The target is flavohemoprotein, a bacterial protein.

Target sequence: MTPEKIELVQGTWARVAPNADQVAVLFYDRLFEIAPEVKPLFKGDMQEQGKKLMQMLSLAVNGLPKLEALVPAVQDMGVRHLDYRVKPEHYDSVGAALLWTLEQGLGEDYTPEVRQAWTETYVTLATVMKDAAAAAAA

Starting nanobody, numbered sequentially along the chain: QVQLQESGGGLVQAGGSLRLSCAASAASISRYTMGWYRQAPGKERAAAAAASRGGHTRAADSVKGRFTISRDNAKNTVYLQMNSLKPEDTAVYYCAAFDLDNGFTEYWGQGTQVTVSS

Structure prediction before any mutation:
Amino acid sequence: MTPEKIELVQGTWARVAPNADQVAVLFYDRLFEIAPEVKPLFKGDMQEQGKKLMQMLSLAVNGLPKLEALVPAVQDMGVRHLDYRVKPEHYDSVGAALLWTLEQGLGEDYTPEVRQAWTETYVTLATVMKDAAAAAAA
Amino acid sequence: QVQLQESGGGLVQAGGSLRLSCAASAASISRYTMGWYRQAPGKERAAAAAASRGGHTRAADSVKGRFTISRDNAKNTVYLQMNSLKPEDTAVYYCAAFDLDNGFTEYWGQGTQVTVSS
């Protein structure tokens, strides 16, 4: 991740994050549309799940400049949360839902450069989560 | 708010070992992800190692297998064990604490010099 890409991600997230409750609804609605089989993994109060998701995304976005510290913290969250029950193929659907949600929230500001920066961010974090899940299963 | 003080730096011959300590005060390290960073002359500050609250660790590729971070919450202290030291490890080493519950706020120590002679 270049400093320019990190700034793009942080700047666009700052525009979306104030509408966190609405962003979470869009994300889960899209995710369950494209991958309905994951819906049972998200039991409980969806409003609380949405708040936790937005907090985790904010943490991840803020931590991008300090990736070496962020990675072990993400591994902590992956070990403690439902992410162990999410199969590797579901992360593609999560990523697609996230990018689609950002497009809705940013409109014309969702440029190809922004999309690429967010894709790189998501792939990095998803790889960390997949590696942590694989290590725990062995 | 947490205050960090590094110690244990100095001059060491190549191939040698050194253990850095980072004593924390005013807050418990159990709240934070802890890290060691280093800045070589003419270079940007770079990560050396980090340890999460849950015990996950990560070392930079350049030091993997040689440097080990550990934390002792009871002593409120973080350590960096440095083995098989090379001249390119010469740098000022900084202890850092990251408050992930408070917007990823960063707290830094003053740094300790490590010099590895050939």

All structures and binding effects here come from computation, not measurement.

The nanobody's G54, in CDR2, hydrogen-bonds through its backbone to target D76. Is binding preserved, improved or reduced following G54Y?

Prediction: Improved. Tyrosine keeps that bond and lies against target D76 and R80, probably helping by covering more of the helix. This mutant becomes the template.

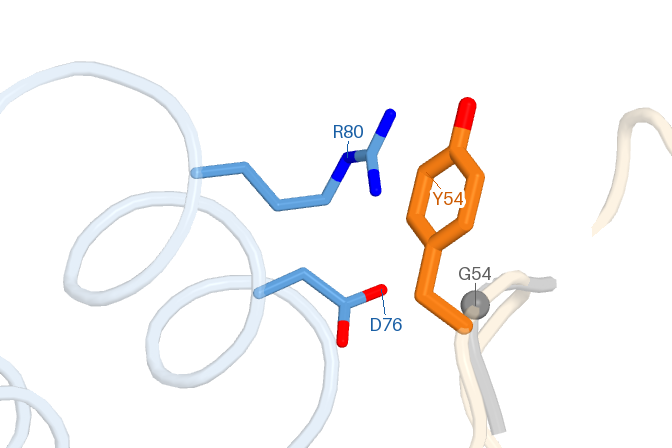
G54Y beside target D76 and R80, with the old side chain gray, the new one orange and target residues blue. These views use one predicted model apiece and draw its polar contacts as dashes; the text counts only contacts that most of the models share.

Y54 contacts target D76 and R80, while the backbone of CDR3's G103 bonds to target N62. Is the Y54D/G103Q mutant a stronger binder?

Prediction: No, much weaker. No reliable binding pose emerges. Aspartate may repel target D76, though either change could be responsible.

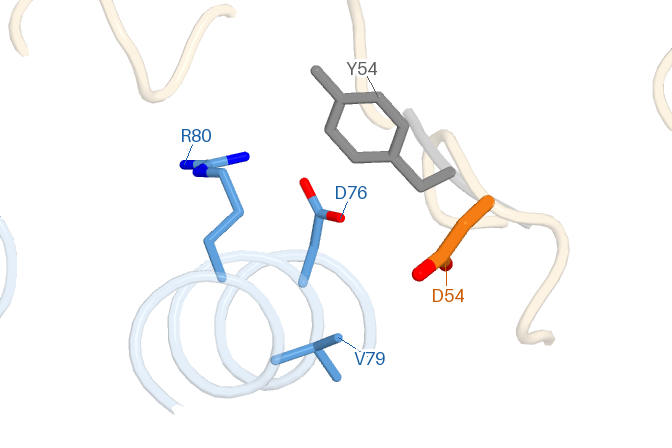
Y54D near target D76, V79 and R80.

G55 in CDR2 grazes target D76, and L100 in CDR3 meets target L59 and A73. Which way does binding move with G55F/L100F?

Prediction: Sharply downward. F55 finds no lasting partner. F100 adds target A69 and L70, but the nanobody's F104 loses target L59 and A69, and G103 loses its hydrogen bond. The new ring may crowd its own loop, although G55F could also contribute.

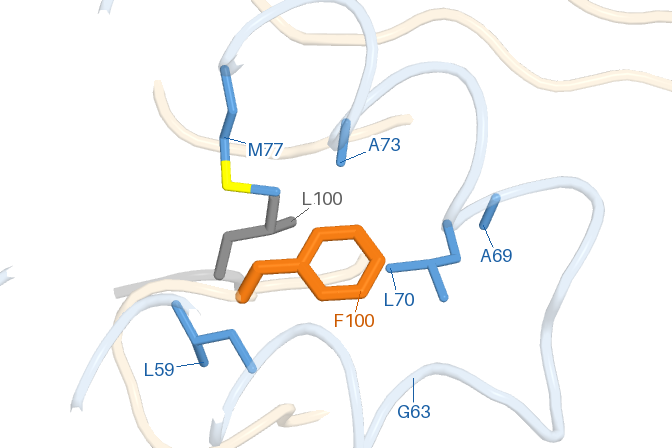
L100F among target L59, A69, L70 and A73.

Alongside L100, CDR3's F104 covers target L59, N62, G63, K66, A69 and L70. Is L100A/F104D the better binder?

Prediction: No, far worse, with no dependable pose. Shrinking one side chain and charging the other probably strips the cover from a largely hydrophobic patch.

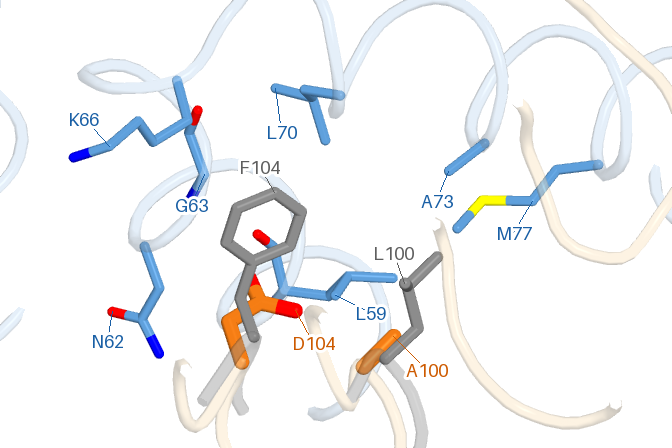
L100A and F104D laid onto the template's pose, near target L59, K66, L70 and A73.

S28 in CDR1 has no stable target contact, while L100 touches target L59 and A73. Does S28D/L100M hold on more tightly?

Prediction: Seemingly yes. D28 makes no stable contact either, and M100 retains target L59. Flexible methionine may fit more comfortably, but the contacts neither explain the gain nor separate the changes. Both enter the template.

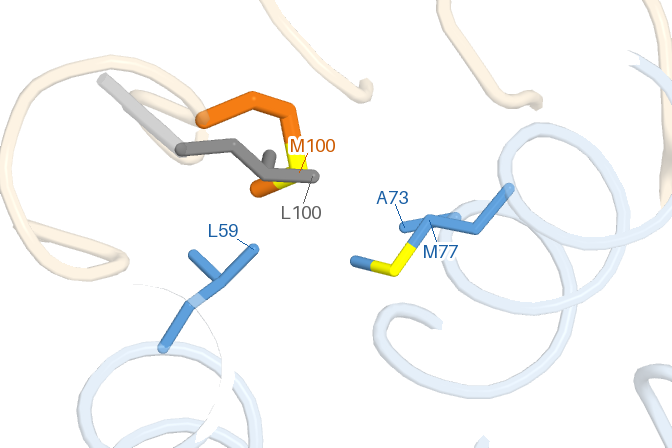
L100M beside target L59, A73 and M77.

T33 in CDR1 rests on target A69, and Y54 on target D76 and R80. Does T33D/Y54G leave binding intact?

Prediction: No, it severely impairs binding, leaving no credible pose. The starting design docks with G54, so suspicion falls on placing a charge against nonpolar target A69, compounded by losing the tyrosine.

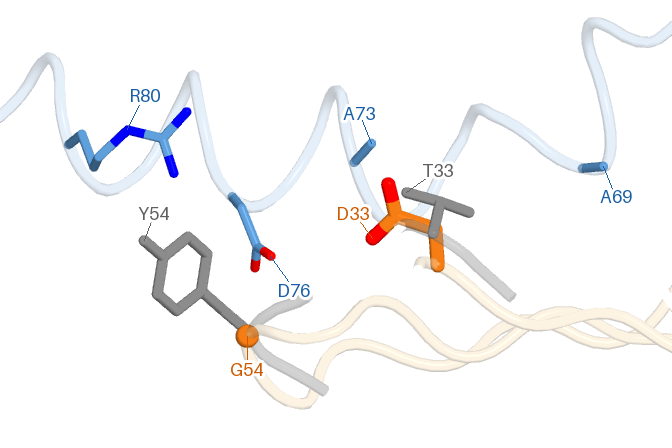
T33D and Y54G near target A69, A73, D76 and R80.

G55 skims target D76, and F104 spans the target patch from L59 to L70. Is binding preserved, improved or reduced following G55T/F104L?

Prediction: Greatly reduced, and the pose becomes uncertain. Leucine may cover too little of the patch, or the CDR2 turn may need glycine's flexibility.

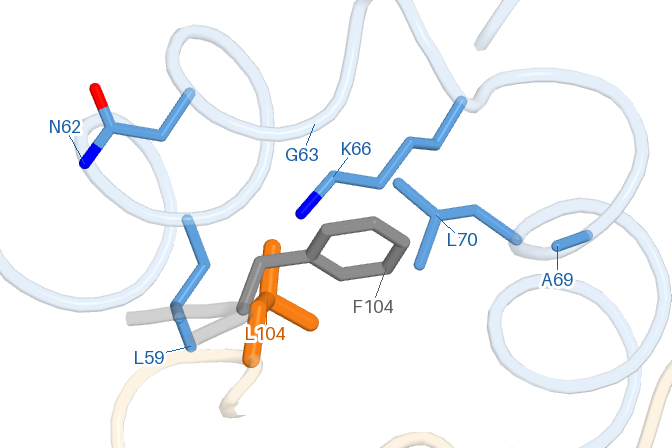
F104L among target L59, N62, G63, K66, A69 and L70.

G103 offers target N62 only a backbone hydrogen bond. Is the G103N mutant a stronger binder?

Prediction: No, it is weaker. Asparagine keeps that bond and adds a side-chain bond to target N62, so the contacts do not explain the decline.

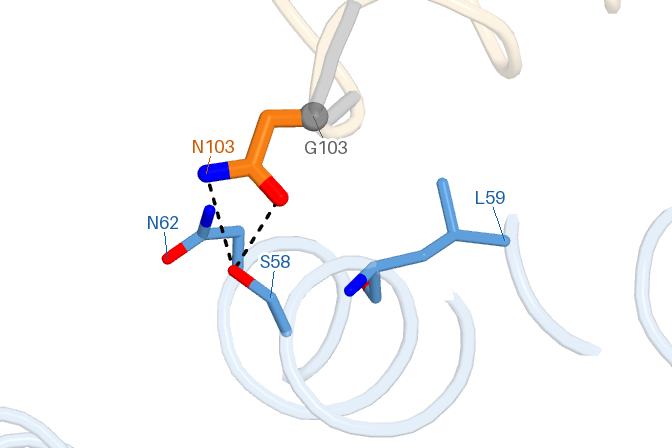
G103N beside target S58, L59 and N62.

A50 in CDR2 touches target A69, and G103 bonds to target N62. Which way does binding move with A50T/G103N?

Prediction: Upward. T50 contacts target E68 and A69 and hydrogen-bonds to the E68 backbone. N103 now bonds to target S58, the L59 backbone and N62, while F104 leaves N62. Since G103N alone is unfavorable, A50T makes the difference, perhaps by seating the nanobody so that asparagine fits better. Both changes join the template.

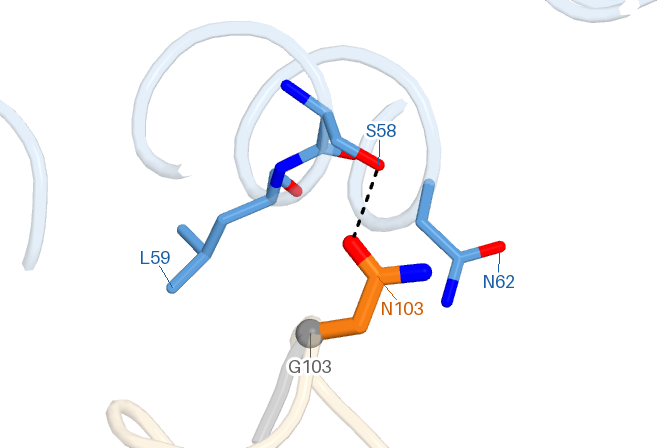
G103N, in the A50T/G103N mutant, beside target S58, L59 and N62.

T33 sits on target A69, while CDR2's R58 lies along target E68, V71 and P72, forming a salt bridge with E68. Is T33S/R58Y the better binder?

Prediction: No, far worse. No trustworthy pose remains. Tyrosine cannot supply the salt bridge and serine lacks threonine's methyl group; either loss could matter.

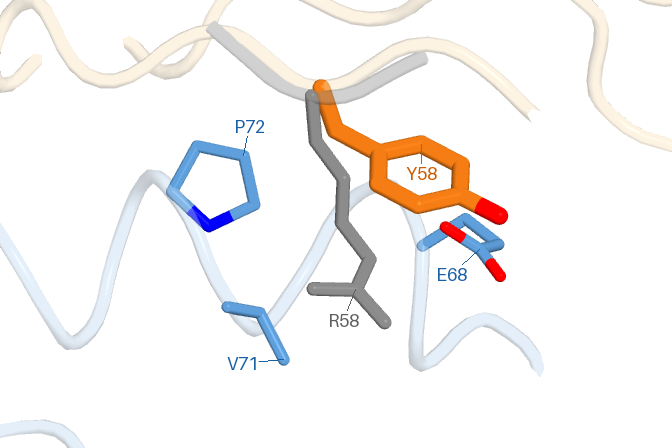
R58Y laid onto the template's pose, near target E68, V71 and P72.

The nanobody's R58 pairs with target E68, and N103 bonds to target S58, L59 and N62. Does R58W/N103P hold on more tightly?

Prediction: Seemingly not; its grip loosens drastically and the pose is unresolved. Tryptophan removes the positive charge, while proline donates no hydrogen bonds and stiffens the loop, so both ends of the interface may suffer.

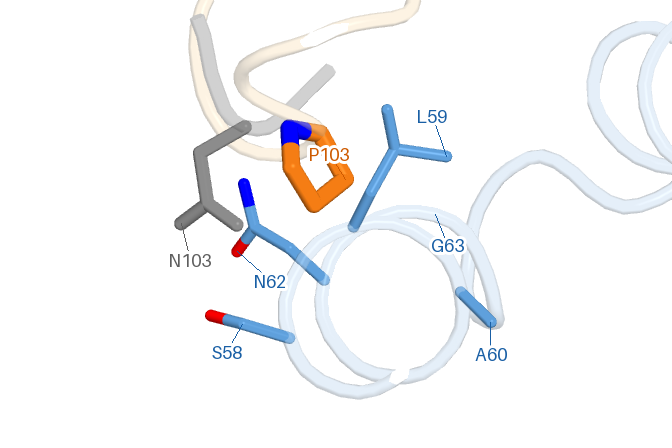
N103P laid onto the template's pose, near target S58, L59 and N62.

F98 in CDR3 presses against target K66 and A69. Does F98I leave binding intact?

Prediction: No, it badly impairs binding, and no convincing pose forms. Hydrophobicity alone seems insufficient: a flat ring probably supports the lysine's long side chain better than branched isoleucine can.

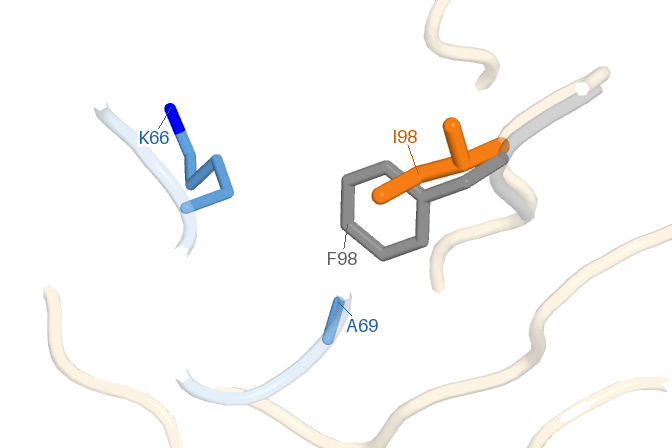
F98I laid onto the template's pose, beside target K66 and A69.

T33 contacts target A69, and CDR2's T57 just brushes target P72 and Q75. Is binding preserved, improved or reduced following T33A/T57S?

Prediction: Greatly reduced, without a reliable pose. Every mutant replacing T33 fares poorly, suggesting that threonine's shape matters, but each carries a second change.

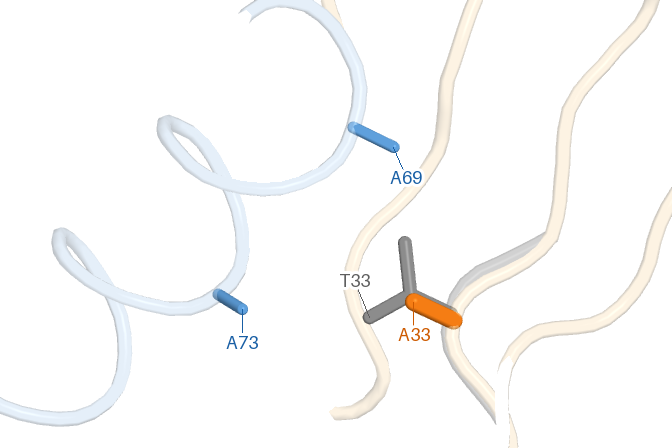
T33A laid onto the template's pose, near target A69 and A73.

E106 in CDR3 forms a salt bridge with target K66. Is the E106Q mutant a stronger binder?

Prediction: No, much weaker, with no settled pose. Glutamine is similar in size but neutral, which points to the charge pair as an anchor.

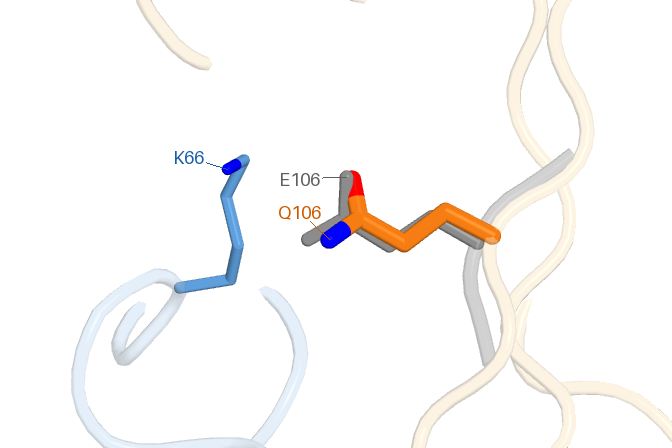
E106Q laid onto the template's pose, beside target K66.

T50 touches target E68 and A69 and bonds to the E68 backbone. Which way does binding move with T50V?

Prediction: No appreciable movement. Valine gives up the hydrogen bond and contacts target A69 and P72, so a small branched shape may matter more than the hydroxyl. The template keeps T50.

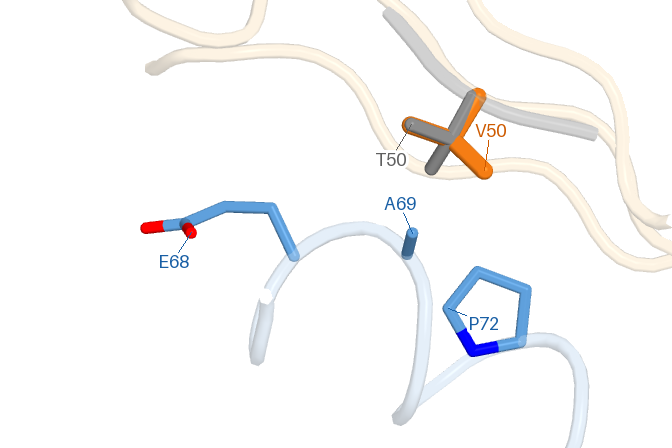
T50V beside target E68, A69 and P72.

The best design carries S28D, A50T, G54Y, L100M and G103N, and is predicted to bind far better than the starting nanobody.

Final sequence: QVQLQESGGGLVQAGGSLRLSCAASAADISRYTMGWYRQAPGKERAAAATASRYGHTRAADSVKGRFTISRDNAKNTVYLQMNSLKPEDTAVYYCAAFDMDNNFTEYWGQGTQVTVSS

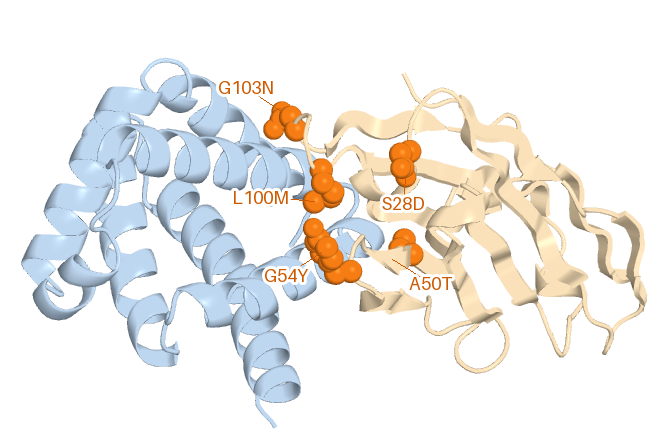
The final complex, with the target pale blue, the nanobody pale orange and side chains that differ from the start as orange spheres.

The predictions favor a binder that surrounds target K66 with a negative charge at position 106 and an aromatic ring at 98, backed by framework Y37 and W108. The hydrophobic target patch of L59, A69, L70 and A73 appears to suit phenylalanine at 104 and flexible methionine at 100. Near target E68 and A69, the favored residues are arginine at 58, threonine at 33, and threonine or valine at 50. Target D76 takes hydrogen bonds from the nanobody's S52 and H56 and packing from Y54. Asparagine at 103 is favorable with a branched residue at 50, but not with alanine.

The clearest things to avoid are neutralizing E106 and replacing the F98 ring. Paired changes also caution against losing the nanobody's R58, G55 or T33, putting aspartate at 54 or 104, and adding a ring at 100. Extra contacts alone do not ensure better predicted binding.